The site on this peptidase from an Archaeoglobi archaeon posed a mixed chemical problem. Arginines and acidic residues lay alongside nonpolar side chains, an exposed strand and a cluster of histidines, so a binder had to cover greasy surface while compensating polar groups for the water they lost. The binder was a nanobody, numbered here sequentially along its chain, as is the target. Every structure and binding effect described here was computed, not measured.

Target sequence: MLTLEIFYESFSEEILNSLKSSLEATYPLRVVFSENLIPPENARDAERNQYDAGILLRILERKRTKDFALWVVDSDIFITGMNFVFGVANYREAILSLYRLPSLEMISKEAIHEVGHLFGLDHCQNSCVMRFSNTFAEAMMKPKELCPECRKLLEELLKEI

Starting nanobody and first baseline: QVQLQESGGGLVQAGGSLRLSCAVSGSTSGIHFMDWYRQAPGKQRELVASLSSRGNTEYADSVKGRFTITRDNAKNTVYLQMNSLKPEDTAVYYCHAEQFLPAKPGRVYHYWGQGTQVTVSS

Predicted complex (target, then binder):
């Protein structure tokens, strides 16, 4: 059984338990809560009041001790060339920002999306949680579930893990 | 696609200097880290120096004060200046890039050069 560690900027039992439930329902994972991890000042862009998600991914890569890691941050994040992102993913690490996600449902959808990338799923063109969204409204409207095609692909990808 | 080509390796006596170059070509938008790694025979590849798109640098403890990573944006080239070389610095040196493609959420892509040999004789 693959294990995903959650690192968190702030402890919220409600949020962390919702993430654990949603991710374990979607993927063949065990989710564990690891430790409090504060985004460091050297990752912050003071003019933007945002954190560089690439630097955060490097920090998380060094901290990861299980198969996957998800760092749930309260702070706003960006990547080069974008005003903000909800999250980012490397091969085994993902960052999820709660800053622009006002509900447990939105948080769960974005977590499922990011962790889908860790399993090797790419963006999907169907009505699917893996659909790429360009705006907050599009992210809100997409479903929480993997479409049948992505579920089938996940089953194939799991044979390689 | 990002393509990386290293040059500048060779044989040098201990205490000497070398400058490695990494020419960067292709679809370079969204590169947020340029790195140098090295691998000695029978060892794991290790990070030597890192340069972010924002200009932040990081170095392995074993090379701090001796190695400097820089970038010439006009030439699309990243350099590793290696001073006070030691036999322990003998390795194949690899250029590495991390790139975000603009997507939500973004994914990180990794690219490696073929490597250039540095040999430091005592």
């Amino acid at each position: 059984m693959l294990t995903l560690e959650i690192f968190y900027e702030s402890f919220s039992e409600e949020i962390l338990n919702s993430l654990k439930s949603s991710l374990e329902a979607t993927y063949p994972l065990r989710v564990v809560f690891s430790e409090n991890l504060i985004p460091p000042e050297n990752a912050r862009d003071a003019e933007r009041n945002q954190y560089d998600a690439g630097i955060l991914l490097r920090i998380l890569e060094r901290k990861r001790t299980k198969d996957f890691a998800l760092w749930v941050v309260d702070s706003d994040i960006f990547i080069t060339g974008m005003n903000f992102v909800f999250g980012v993913a490397n091969y085994r690490e993902a960052i999820l920002s709660l800053y622009r996600l006002p509900s447990l449902e939105m948080i769960s959808k974005e977590a499922i999306h990011e962790v889908g990338h860790l399993f090797g799923l790419d963006h999907c063109q169907n009505s699917c949680v893996m659909r790429f969204s360009n705006t907050f409204a599009e992210a809100m409207m997409k479903p929480k579930e993997l479409c049948p095609e992505c579920r089938k692909l996940l089953e194939e990808l799991l044979k390689e893990i | 696609q990002v393509q990386l080509q290293e040059s500048g390796g060779g044989l040098v006596q201990a205490g000497g200097s070398l400058r490695l170059s990494c020419a960067v070509s292709g679809s370079t938008s969204g590169i947020h880290f340029m790195d140098w790694y090295r691998q000695a025979p029978g060892k794991q590849r290790e990070l030597v120096a890192s340069l972010s798109s924002r200009g932040n640098t990081e170095y392995a403890d074993s090379v701090k004060g001796r190695f400097t990573i820089t970038r010439d944006n006009a030439k699309n080239t990243v350099y590793l200046q290696m001073n006070s070389l030691k036999p322990e610095d003998t390795a194949v040196y690899y250029c590495h890039a991390e790139q975000f493609l603009p997507a939500k959420p973004g994914r990180v892509y990794h690219y490696w050069g073929q490597g250039t040999q540095v040999t430091v004789s005592s």

## Trial 1: Arg54Ser

The binder's Arg54, in CDR2, lay against target Asp45 and Asp52 and formed a salt bridge with Asp45. After Arg54Ser, the complex was predicted to stay about as stable as before. Serine made no lasting contact, and binder Phe100 and Arg107 lost touch with target Leu57 and His117, respectively. A new hydrogen bond from binder His32 to target Thr80 may have compensated. The mutation was not kept.

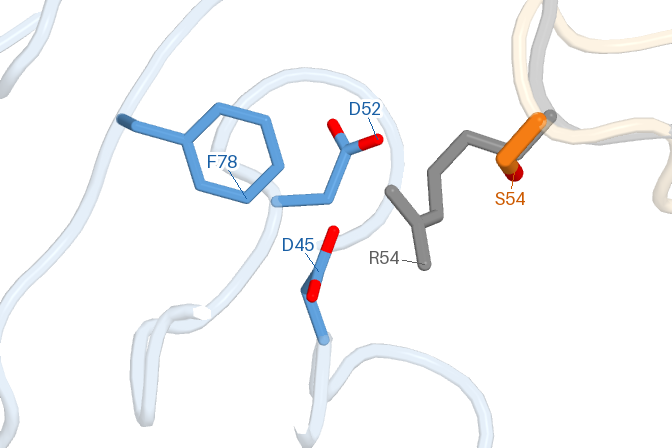
Arg54Ser, with the old side chain in gray, the new one in orange, and target Asp45, Asp52 and Phe78 in blue. Only one of the repeated predictions is pictured each time, with dashes for its possible hydrogen bonds; only those that persist from model to model count as bonds in the text.

## Trial 2: Gly106Tyr

Gly106, in the binder's CDR3, shared a backbone hydrogen bond with target Ala89. With Gly106Tyr, the binder was predicted to grip the target less well, and glycine stayed. No reliable pose emerged, so it is only a guess that the large ring lacked room beside the strand.

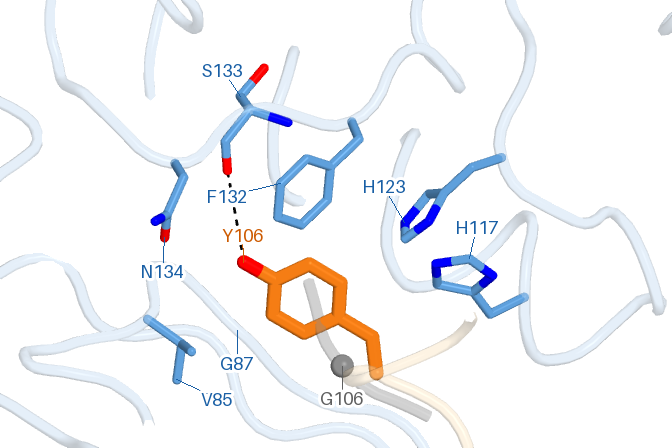
Gly106Tyr near target Val85, Gly87, His117, His123 and Phe132.

## Trial 3: Phe100Gln

The binder's Phe100, in CDR3, nestled among target Gly54, Leu57, Ile79 and Val88. With Phe100Gln, the predicted affinity fell sharply. The variant could not be placed with confidence, but a polar amide was presumably a poor substitute for a ring on this nonpolar patch. The baseline stood.

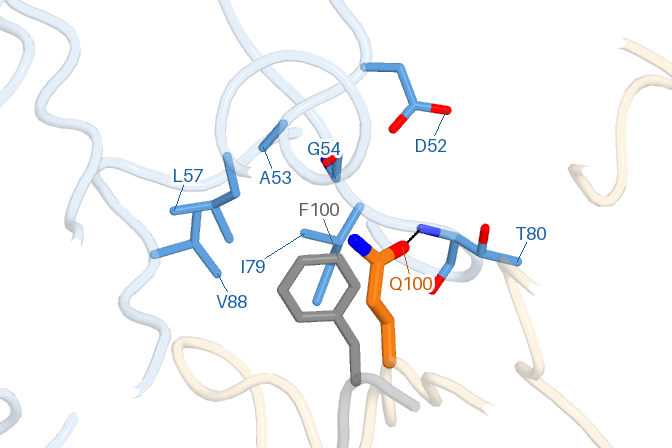
Phe100Gln among target Gly54, Leu57, Ile79 and Val88.

## Trial 4: Glu98Gln

Glu98, in the binder's CDR3, formed a salt bridge with target Arg58 while sitting near the like charge of target Glu61. The Glu98Gln variant's computed affinity sank below the baseline, and it was dropped. Glutamine still hydrogen-bonded to Arg58, and binder His32 gained contacts with target Asp52 and Thr80. The charge pair was apparently worth more than those gains and any relief from repulsion.

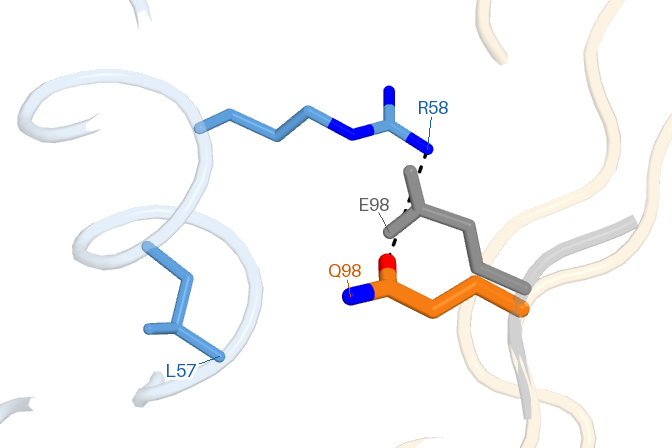
Glu98Gln beside target Leu57 and Arg58.

## Trial 5: Ser50Arg

The binder's Ser50, in CDR2, hydrogen-bonded to target Arg58. Ser50Arg greatly worsened predicted binding and was discarded. There was no trustworthy pose to inspect, though a long cation could plausibly have both crowded and repelled the target's arginine.

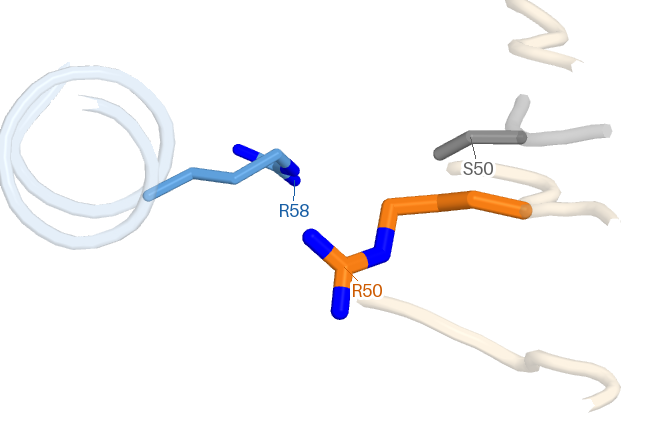
Ser50Arg beside target Arg58.

## Trial 6: Thr57Phe and Arg107Met

The binder's Thr57, in CDR2, had no steady partner, while its Arg107, in CDR3, rested on target His117 and paired with target Asp122. For the variant with Thr57Phe and Arg107Met, predicted affinity improved, and both mutations entered the baseline.

Phe57 likewise found no steady partner. Met107 kept the His117 contact, and binder Lys104 took over the salt bridge with Asp122. Methionine may have preserved the packing while a neighbor supplied the charge, but neither mutation could be credited alone.

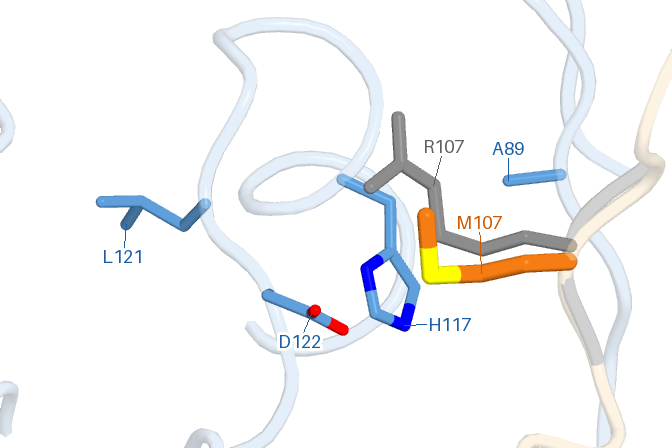
Arg107Met near target Ala89, His117, Leu121 and Asp122.

## Trial 7: His32Tyr

His32, in the binder's CDR1, leaned on target Gly54. Owing to His32Tyr, the modelled complex weakened, so histidine remained. Tyrosine touched target Asp52 and Thr80 as well as Gly54. Those contacts did not explain the loss, a reminder that covering more surface need not help.

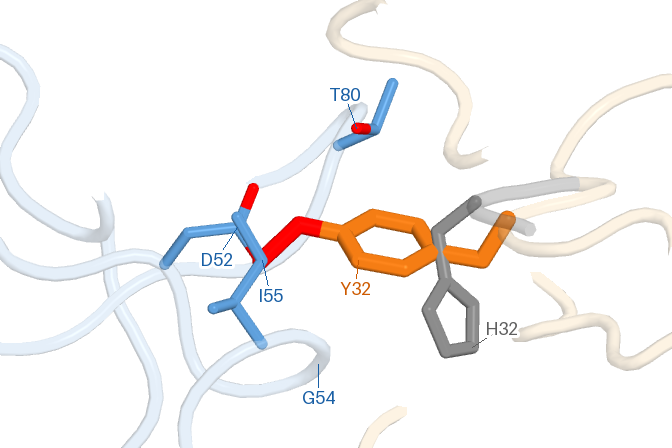
His32Tyr near target Asp52, Gly54, Ile55 and Thr80.

## Trial 8: Phe33Leu and Gly106Asp

The binder's Phe33, in CDR1, covered target Gly54, Ile55 and Arg58, and its Gly106 held the backbone bond to target Ala89. With Phe33Leu and Gly106Asp, the binder was expected to grip about as well as before, and the baseline was unchanged.

Leu33 reached only Arg58. Asp106 kept the backbone bond, hydrogen-bonded to target His113, His117 and His123, and touched target Phe132, although it approached the like charge of target Glu114. A loss at one position might have cancelled a gain at the other.

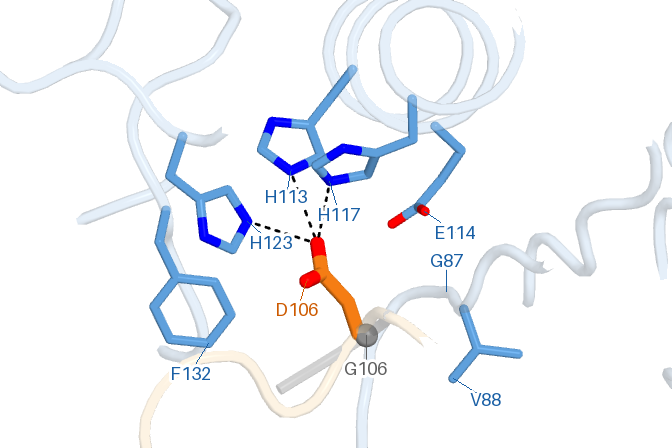
Gly106Asp among target His113, Glu114, His117, His123 and Phe132.

## Trial 9: Gly106Asp

The binder's Gly106, bonded through its backbone to target Ala89, was now mutated alone. With Gly106Asp, the predicted affinity rose, giving a new baseline.

Aspartate again kept that bond, engaged target His113, His117 and His123, and met target Phe132. A compact carboxylate seemed to suit this polar cluster as bulky tyrosine had not, despite target Glu114 nearby. The comparison with trial 8 also implied that Phe33Leu had been costly, probably because leucine covered less of the target helix.

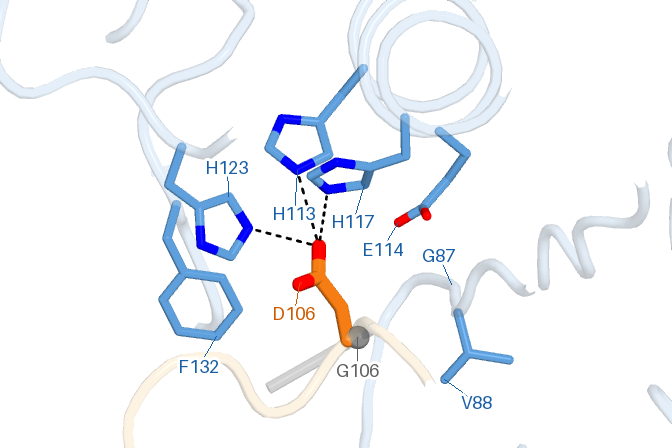
Gly106Asp with target His113, Glu114, His117, His123 and Phe132.

## Trial 10: Met107Arg

The binder's Met107, resting on target His117, reverted to arginine. The Met107Arg variant's computed affinity stayed level with the baseline, which kept methionine. Arginine lay against His117 too, without recovering its salt bridge to target Asp122. In this background, either long side chain seemed able to provide the packing.

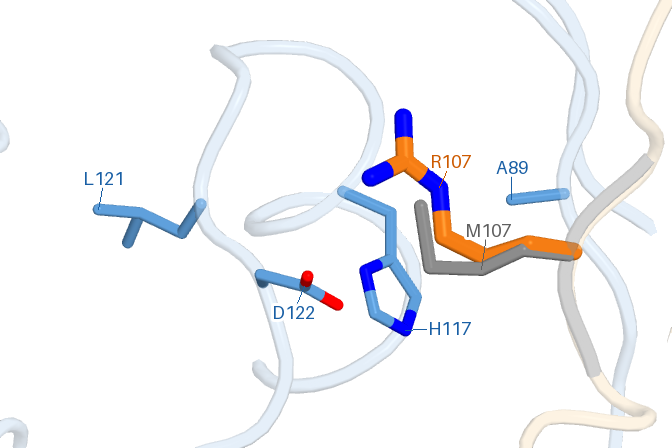
Met107Arg near target Ala89, His117, Leu121 and Asp122.

## Trial 11: Glu98Ser and Phe100Val

The binder's Glu98 paired with target Arg58, and its Phe100 sat on target Gly54, Ile79 and Val88. Together, Glu98Ser and Phe100Val made predicted binding far worse, and neither was kept.

Ser98 had no stable contact, and Val100 reached only Ile79. Binder His32 and His110 also lost their packing against target Gly54 and Tyr91, respectively. Both new side chains were probably too short, though their shares of the damage could not be separated.

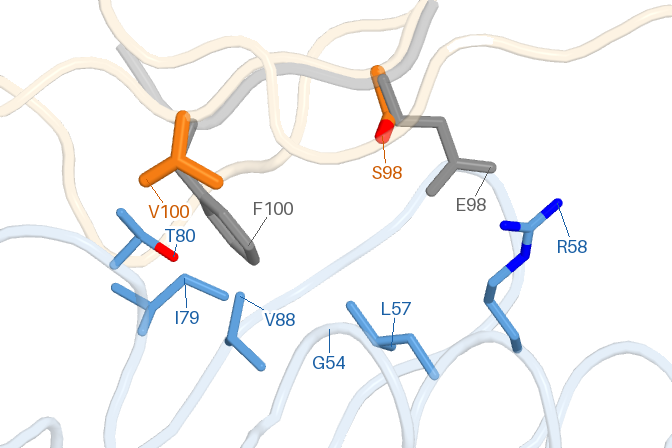
Glu98Ser and Phe100Val near target Gly54, Leu57, Arg58, Ile79 and Val88.

## Trial 12: His110Met

His110, in the binder's CDR3, hydrogen-bonded to target Asn90 and lay against target Tyr91. For the His110Met variant, predicted affinity declined steeply, and histidine was retained. Methionine still touched Tyr91 but lacked the hydrogen bond, suggesting that nonpolar contact alone was insufficient here.

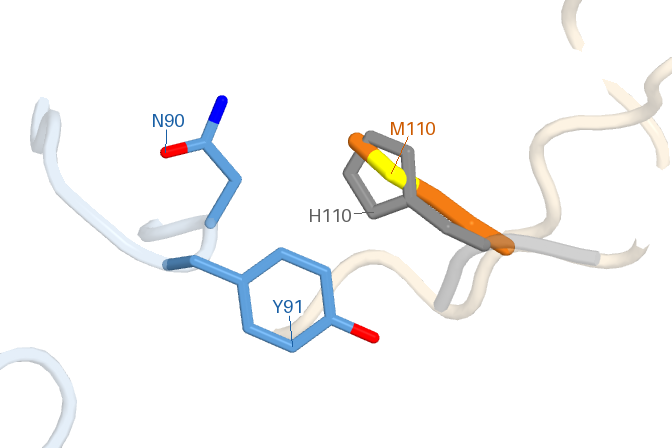
His110Met beside target Asn90 and Tyr91.

## Trial 13: Val108Leu

The binder's Val108, in CDR3, made a backbone hydrogen bond with target Ala89. After Val108Leu, the modelled complex remained about as strong as before, and valine stayed. Leucine preserved the bond and reached target Leu57 and Asn90. Elsewhere, binder Arg54 bonded to the backbone of target Arg44, while binder Phe33 slipped off target Gly54. The backbone bond, available to either residue, perhaps mattered more than side-chain size.

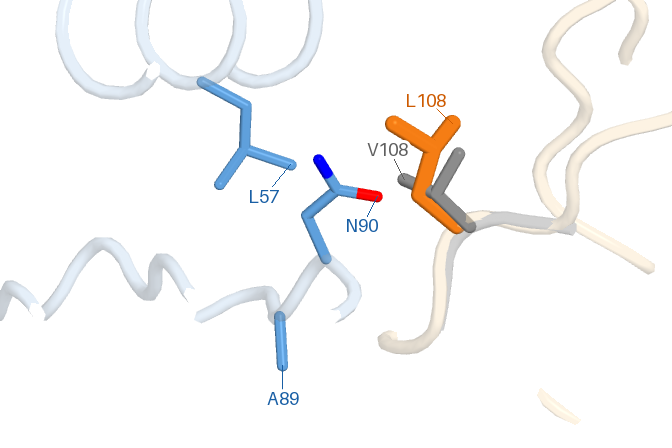
Val108Leu near target Leu57, Ala89 and Asn90.

## Trial 14: His110Ser

The binder's His110, partner to target Asn90 and Tyr91, was exchanged for a small polar residue. With His110Ser, the predicted grip loosened, and the baseline stood. Serine held neither partner, probably for lack of reach. Histidine seemed to offer both length and polarity, although the contacts did not explain why methionine had fared worse than serine.

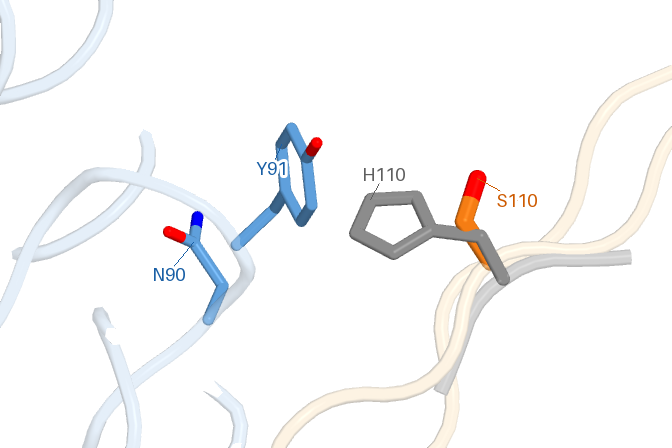
His110Ser beside target Asn90 and Tyr91.

## Trial 15: Gly30Ile

Gly30, in the binder's CDR1, had no persistent contact with the target. With Gly30Ile, the computed affinity rose, and the mutation joined the baseline.

Isoleucine settled against target Thr80. Binder His32 gave up contacts with target Asp52 and Gly54 to lie against Thr80 and hydrogen-bond to its backbone, and binder Glu98 was no longer close to target Glu61. The gain may have come from the added nonpolar contact, these adjustments, or both.

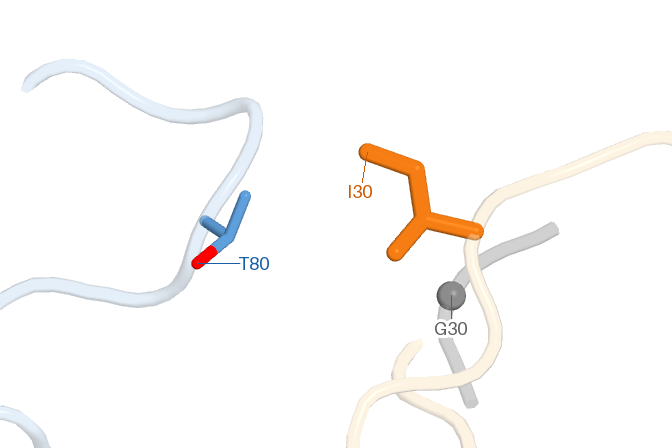
Gly30Ile beside target Thr80.

## Trial 16: His32Tyr and Lys104Phe

The binder's His32 now held target Thr80, while its Lys104, in CDR3, paired with target Asp122 and touched target His123. With His32Tyr and Lys104Phe, the variant's predicted affinity sank below the baseline, and both were set aside.

Tyr32 hydrogen-bonded to Thr80 and spread over target Asp52, Gly54 and Ile79, while binder Arg54 lost contact with target Phe78. Phe104 kept His123 but gave up the salt bridge. Either mutation could have contributed, though trial 7 cast suspicion on tyrosine.

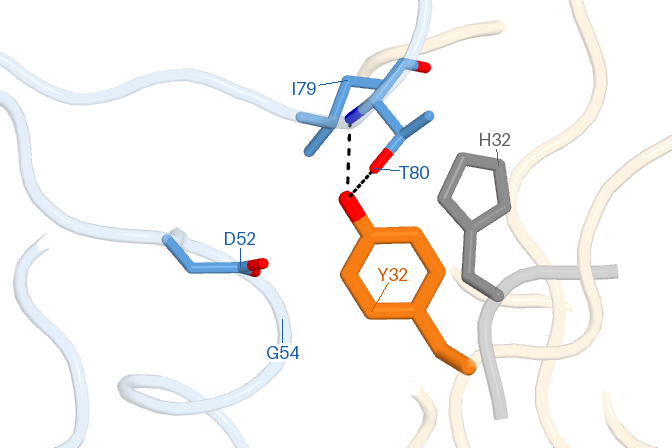
His32Tyr near target Asp52, Gly54, Ile79 and Thr80.

## Trial 17: Lys104Phe

The binder's Lys104, in contact with target Asp122 and His123, was next replaced on its own. Lys104Phe left predicted binding essentially unchanged and was not adopted. The ring lay against target His123 and Phe132, perhaps repaying the lost salt bridge with packing. This pointed to His32Tyr as the liability in trial 16.

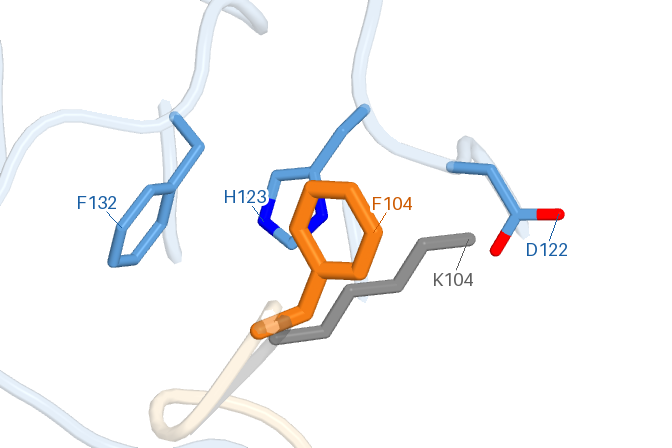
Lys104Phe near target Asp122, His123 and Phe132.

## Trial 18: His32Tyr and Ala103Ser

The binder's His32 engaged target Thr80, and its Ala103, in CDR3, only grazed target Phe132. For the variant with His32Tyr and Ala103Ser, predicted affinity declined, and neither was carried forward.

Ser103 made no lasting contact. Tyr32 kept the bond to the Thr80 backbone, added one to target Asp52, and also touched target Gly54 and Ile79. The mutations were not separated, but every variant carrying Tyr32 had lost ground, possibly through a cost of fitting the larger ring that the contacts did not reveal.

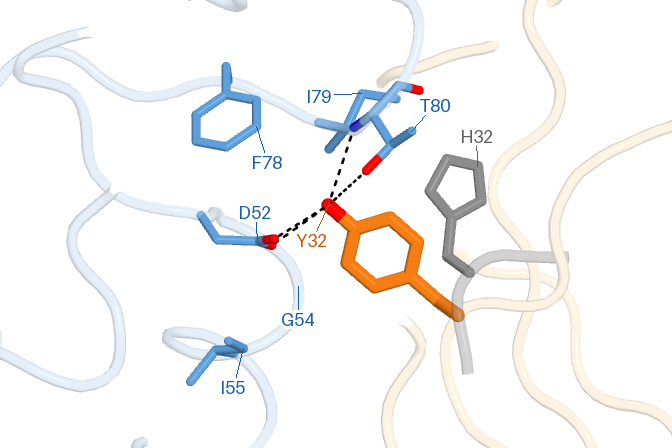
His32Tyr near target Asp52, Gly54, Phe78, Ile79 and Thr80.

## What the predictions favored

The best design was the baseline from trial 15, carrying Gly30Ile, Thr57Phe, Gly106Asp and Arg107Met. It was predicted to bind far better than the starting nanobody, and its interface was modelled with confidence.

Final sequence: QVQLQESGGGLVQAGGSLRLSCAVSGSTSIIHFMDWYRQAPGKQRELVASLSSRGNFEYADSVKGRFTITRDNAKNTVYLQMNSLKPEDTAVYYCHAEQFLPAKPDMVYHYWGQGTQVTVSS

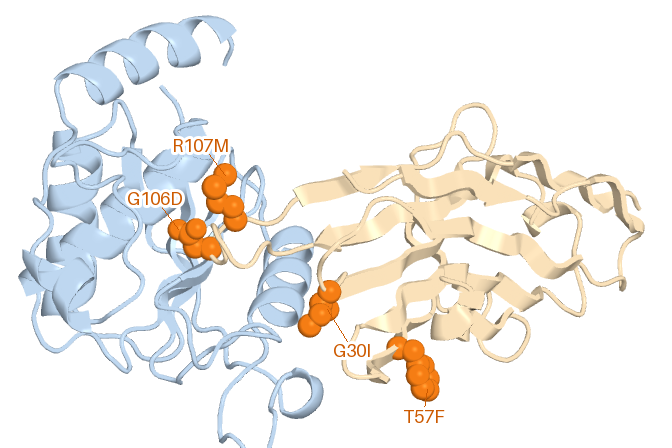
The whole final complex, with the target in pale blue, the binder in pale orange, and the side chains that differ from the start as orange spheres.

The predictions favored aromatic rings at binder positions 100 and 33, the first on the target's nonpolar patch around Ile79 and Val88, the second along the helix bearing Ile55. Target Arg58 was served by acidic and small polar partners, namely binder Glu98, Ser50 and the untested Asp35. Along the target strand, the favored design kept backbone bonds from binder positions 106 and 108 to Ala89, with histidine at 110 to meet Asn90 and Tyr91.

The clearest predicted gains came from giving binder glycines side chains matched to their surroundings: aspartate at 106 for the target's histidines and isoleucine at 30 for target Thr80. Binder Phe57 and Met107 helped as a pair, with the credit unresolved, while positions 54, 104, 107 and 108 tolerated the alternatives tried.

The binder changes to avoid, by these predictions, were tyrosine at 32 or 106, arginine at 50, removing the charge at 98, a smaller or polar residue at 100, and methionine or serine in place of His110.